# A minibinder against the oxalurate catabolism protein HpxZ

The target was bacterial HpxZ: MIAPGDIDAPEVLAELAAIFRDYERALMDNDVAALNRYFWADARVTRYGIADRQWGIDELVAYRAATPAPNFTRSLHHLRLHAFGPDLAVAQVEFLRSDTPLRGFQTQTWARLPEGWRIVAAHVSMIAFEDKA

The starting binder was: VSGTIDLSGEEEITEEILEEIAEEIVEAAEDIISDAEAVFELIYNTLFVEYSIFELEEDDEATVDIDTGDYSLTLVLTKDSVSFSVS

All structures and binding outcomes described here came from computation, and none was measured.

## The helix, loop and strand contacts

The first mutant carried F54Y. Binder Phe54 sat in a loop, against Glu24, Met28, Arg74 and Leu76 of the target. The mutation was expected to reduce affinity relative to the parent, here the starting design. The mutant could not be placed reliably on HpxZ, so no contacts were available to explain the effect of the added hydroxyl.

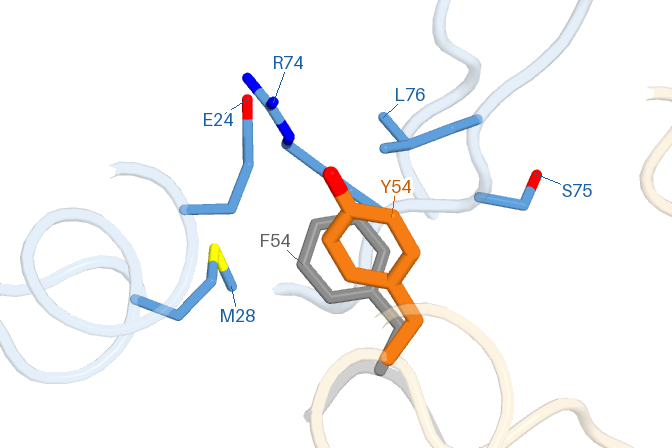
F54Y laid onto the parent's pose near target Glu24, Met28, Arg74 and Leu76, with the old side chain gray, the new one orange and target residues blue. Here and below, any dashes link polar atoms that lie close in one sampled model; only those that persist from model to model count as bonds in the text.

Next came E50F with T63Q. Glu50, in the binder's second helix, touched target Leu76 and hydrogen-bonded to its backbone, while Thr63, in the second strand, hydrogen-bonded to the backbone of target His78. Predicted affinity stayed about the same, and the parent was retained. Phe50 kept the Leu76 contact without the hydrogen bond; Gln63 lay against His78 and preserved the backbone pairing. Gains and losses along the helix may have cancelled out.

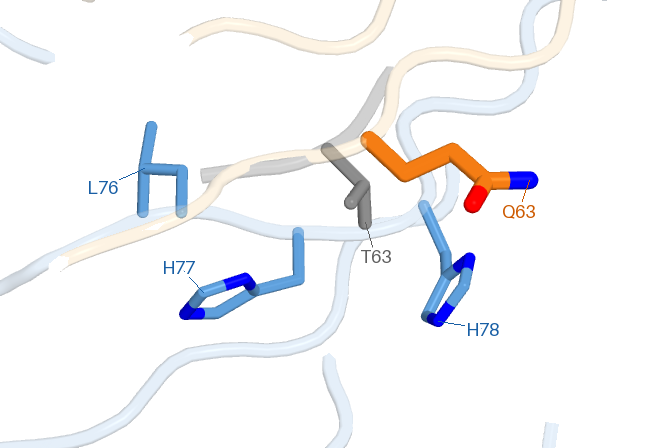
T63Q beside target Leu76, His77 and His78.

D65N removed the charge from a binder strand residue that hydrogen-bonded to target His78. This was expected to reduce affinity, and no dependable pose emerged. Asparagine is nearly the same size as aspartate, so the carboxylate itself may have mattered beside target His78 and Arg80.

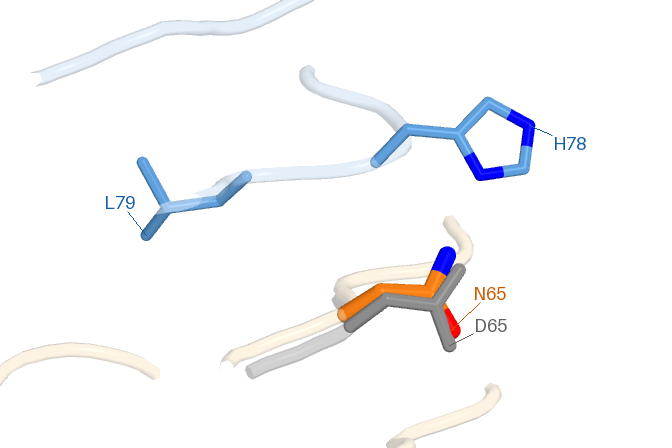
D65N laid onto the parent's pose near target His78 and Leu79.

I53A and T68A shortened two binder side chains: Ile53, at the helix end against target Arg21 and Arg25, and Thr68, in a loop against target Leu13. A drop in affinity was predicted. The binding mode became uncertain, perhaps because alanine covered too little surface, although the two mutations could not be judged separately.

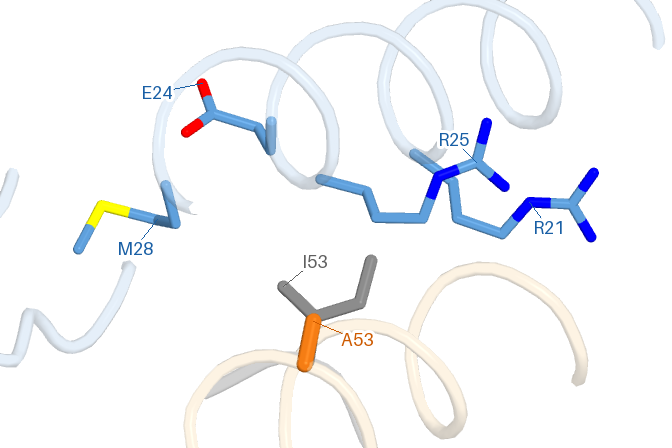
I53A near target Arg21, Glu24, Arg25 and Met28.

I53Y and T68W put large aromatic rings at those same contacts with the target arginines and Leu13. The pair was expected to reduce affinity, again leaving no trustworthy pose. Since both smaller and larger replacements fared poorly, at least one position probably needed a side chain close to its original shape.

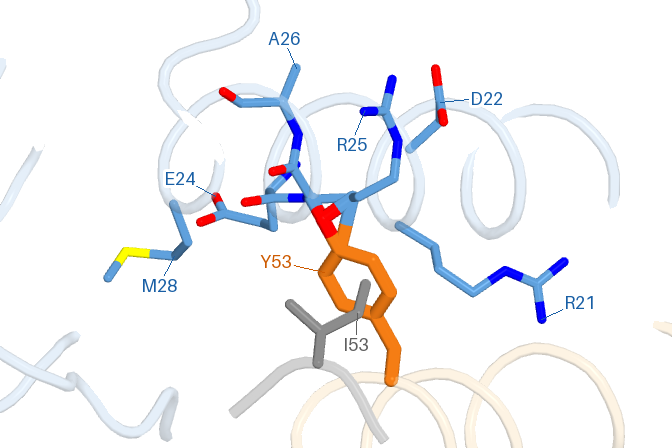
I53Y near target Arg21, Glu24, Arg25 and Met28.

## The face of the second helix and its adjoining loops

T46I and F48Y both changed the binder's second helix, where Thr46 only grazed target Leu79 and Phe48 lay against target Arg21 and Arg25. Together they were expected to enhance affinity greatly, and this mutant became the parent. Ile46 now packed against Leu79, Tyr48 stayed on Arg21, and binder Val49 gained contact with target Phe20 and Glu24. Isoleucine plausibly suited the leucine better than polar threonine had, while tyrosine offered a hydroxyl near the arginines, but neither mutation was tested alone.

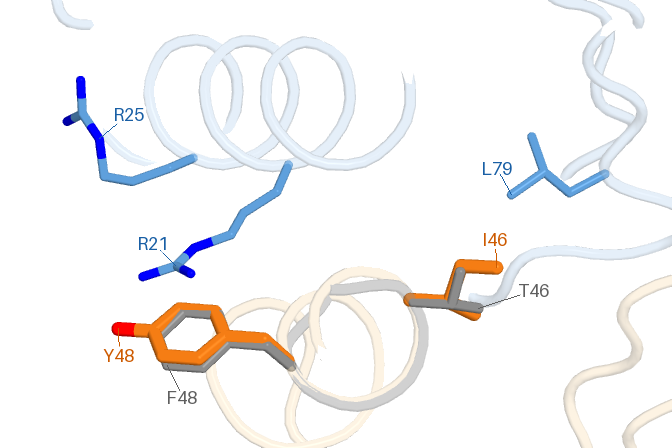
T46I and F48Y with target Leu79, Arg21 and Arg25.

E50F and F54Y were then combined on this parent. Binder Glu50 still engaged target Leu76, and Phe54 lay among target Glu24, Met28, Arg74 and Leu76. The prediction was for enhanced affinity, so both mutations were carried forward. Phe50 bridged Leu76 and Leu79, while Tyr54 kept the old ring contacts and added hydrogen bonds to Glu24 and Arg74. Binder Thr63 also shifted its backbone pairing from target Leu76 to Leu79. F54Y alone had been unfavorable in the starting design, so its value apparently depended on the surrounding residues.

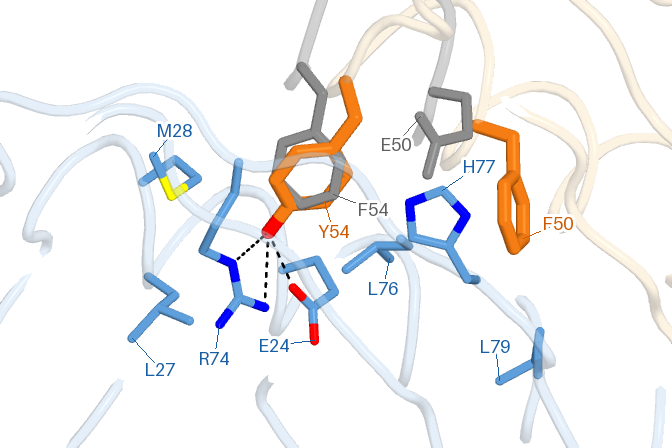
E50F and F54Y among target Glu24, Met28, Arg74, Leu76 and Leu79.

The next mutant paired N45G with E61V. Binder Asn45 rested on Ala17, Ala18 and Arg21 of the target helix, hydrogen-bonding to the arginine, and loop residue Glu61 made a backbone hydrogen bond to target His77. Affinity was expected to fall sharply. Val61 retained the backbone bond, whereas Gly45 hardly reached Arg21. The lost asparagine contacts, along with glycine's tendency to loosen helices, were the likelier cause, though E61V may have contributed.

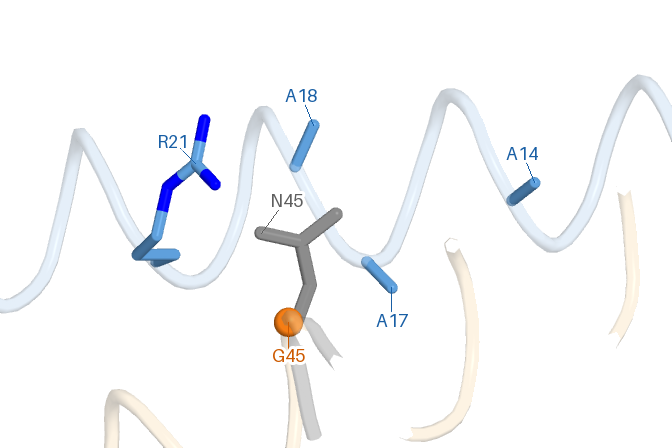
N45G opposite target Ala14, Ala17, Ala18 and Arg21.

Y54D and A62M replaced binder Tyr54, with its ring packing and hydrogen bonds to target Glu24 and Arg74, and strand residue Ala62, which only skimmed target Leu76, His77 and His78. The model predicted a large reduction in affinity and could not settle on a pose. Aspartate would have removed the ring and brought negative charge near Glu24, while methionine might have crowded the strands.

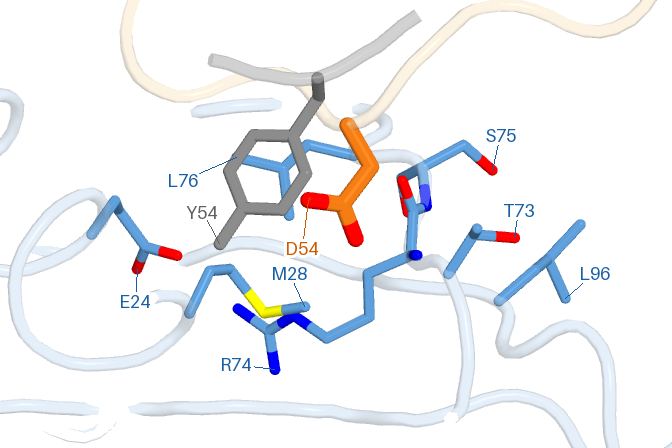
Y54D laid onto the parent's pose near target Glu24, Met28, Arg74 and Leu76.

V39L and L42V lay earlier in the binder helix, where Val39 brushed target Pro10 and Leu42 contacted target Leu13. This combination was expected to reduce affinity. Leu39 made no lasting contact, Val42 touched Leu13 and Ala14, and binder Ala38 lost target Glu11, although binder Asp65 gained target Arg80. These mixed changes did not clearly explain the result or single out either mutation.

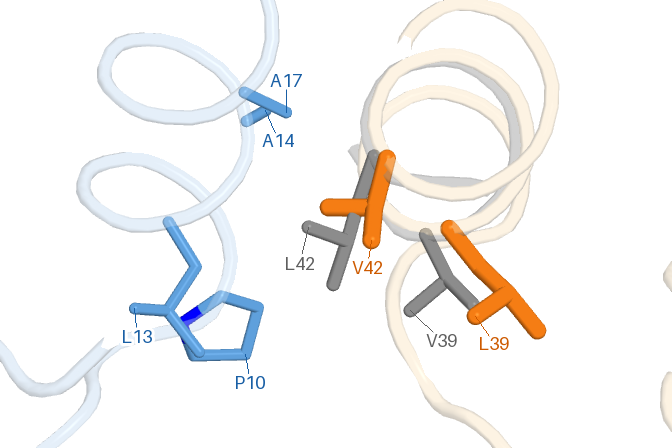
V39L and L42V near target Pro10, Leu13, Ala14 and Ala17.

Y48D came with T63A. In the parent, binder Tyr48 lay on target Arg21 and hydrogen-bonded to Arg25, and Thr63 paired with the backbone of target Leu79. Much weaker affinity was expected, with no well-defined complex. A negative charge near arginines might look attractive, but aspartate lacks the reach and flat surface of tyrosine. Alanine is also a poorer strand former than threonine, so either mutation could have been responsible.

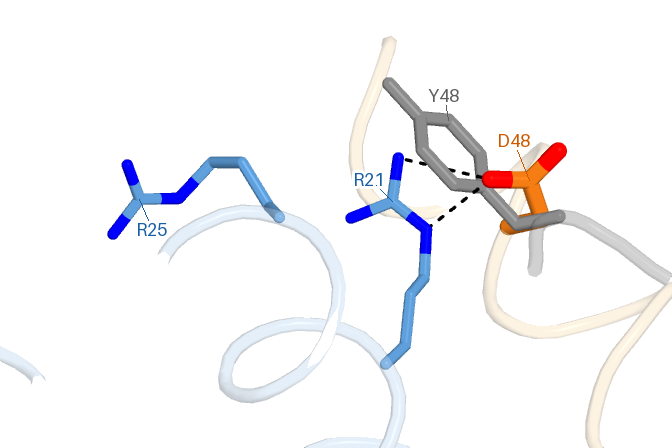
Y48D near target Arg21 and Arg25.

## The aromatic contacts and nearby positions

F50Y added a hydroxyl to the binder ring that spanned target Leu76 and Leu79. On its own, it was expected to reduce affinity. Tyr50 held only Leu76, and the disturbance spread: binder Ile46 lost Leu79, Tyr54 lost its hydrogen bond to target Arg74, and Asp60 left target His77. The hydroxyl probably fitted poorly where the ring had met Leu79, displacing its neighbors.

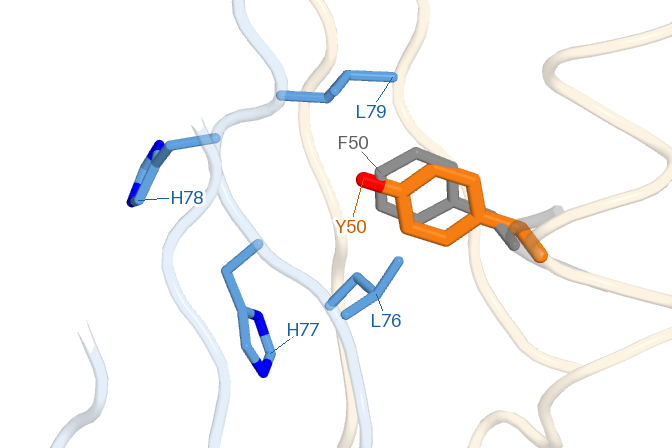
F50Y beside target Leu76, His77, His78 and Leu79.

D67V exchanged a charged binder strand residue, only just within reach of target Asp8, for a hydrophobic one. No appreciable change in affinity was predicted, and the parent stayed. Val67 was equally peripheral, so there was probably little repulsion to relieve and little surface to bury.

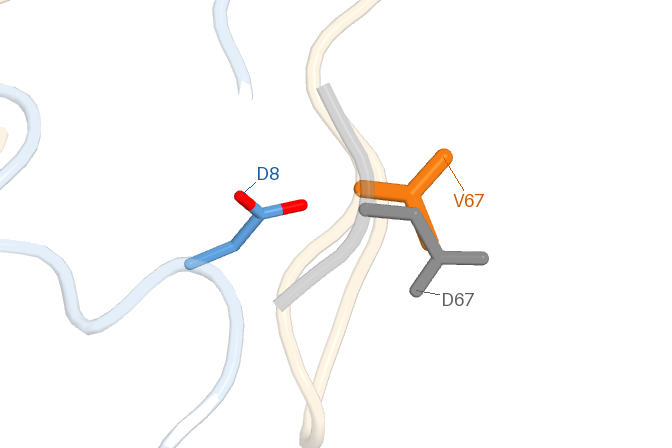
D67V near target Asp8.

Y54F removed the hydroxyl through which binder Tyr54 hydrogen-bonded to target Glu24 and Arg74. The mutation was expected to reduce affinity substantially. Phe54 still touched Glu24, Met28, Arg74 and Leu76, but the hydrogen bonds were gone. This isolated the hydroxyl's contribution and suggested that, in this parent, the polar bonds mattered greatly even with the ring in place.

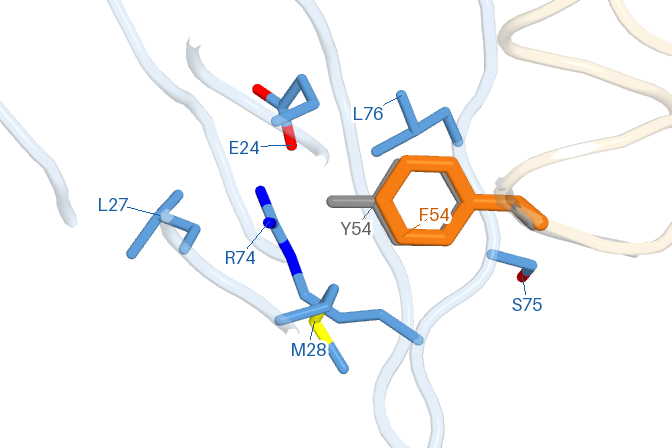
Y54F among target Glu24, Met28, Arg74 and Leu76.

## The patch around target Leu13

L42Q and L56V altered binder Leu42, which rested on target Leu13, and Leu56, a loop residue with only glancing contact to target Leu76. A steep loss of affinity was predicted, and the mutant had no reliable position on the target. A polar amide would plausibly suit the Leu13 surface poorly, though an effect of Val56 on the loop could not be excluded.

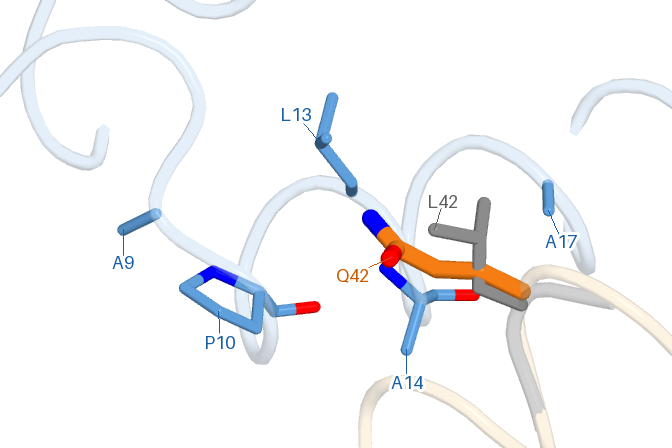
L42Q laid onto the parent's pose near target Pro10, Leu13, Ala14 and Ala17.

L42I changed only the branching of the binder side chain on target Leu13. It was expected to enhance affinity and was kept. Ile42 reached Pro10 and Ala14 as well as Leu13. Farther away, binder Thr63 gained hydrogen bonds to target His78 and Arg80, and Asp65 came against Arg80. Isoleucine, branched like valine but as large as leucine, probably fitted this nonpolar patch better and may have helped seat the strand.

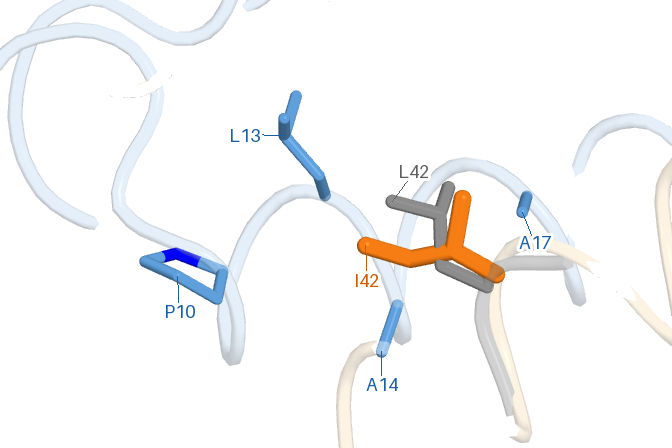
L42I against target Pro10, Leu13, Ala14 and Ala17.

## The whole interface

The L42I mutant was the best design overall, carrying L42I, T46I, F48Y, E50F and F54Y. Its interface was modelled with confidence, and its expected affinity was far higher than that of the starting binder.

Its sequence was: VSGTIDLSGEEEITEEILEEIAEEIVEAAEDIISDAEAVFEIIYNILYVFYSIYELEEDDEATVDIDTGDYSLTLVLTKDSVSFSVS

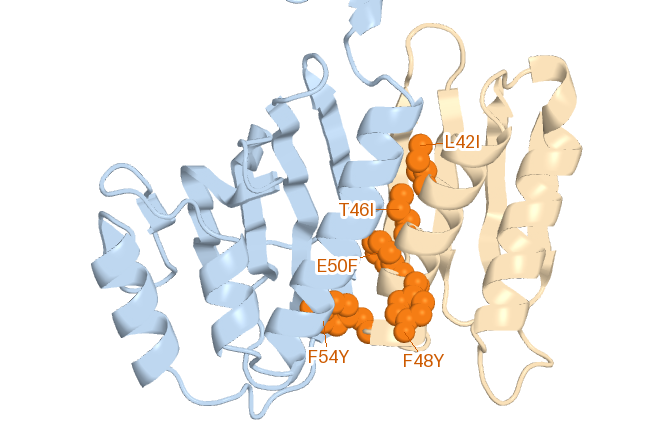
The final complex, with the target pale blue, the binder pale orange and the side chains that differ from the start as orange spheres.

The predictions favored a binder helix with closely fitted nonpolar side chains: Ile42 on target Pro10, Leu13 and Ala14, Ile46 on Leu79, and Phe50 across Leu76 and Leu79. Along the target's arginines, they favored binder Asn45 at Arg21, with Tyr48 and Ile53 against Arg21 and Arg25, although this evidence came from paired mutations. Once those neighbors were in place, binder position 54 was best served by tyrosine, whose ring covered target Met28 and Leu76 while its hydroxyl reached Glu24 and Arg74. The binder strand completed the interface, with Thr63 pairing along target His78 and Leu79, and Asp65 forming a salt bridge to Arg80.

The clearest things to avoid, by these predictions, were adding a hydroxyl at binder position 50, removing the one at 54 from the developed interface, and neutralizing Asp65, which was tested only in the starting design. Paired mutations also argued against glutamine at 42, glycine at 45, aspartate in place of either interface tyrosine, and large size changes at 53 and 68.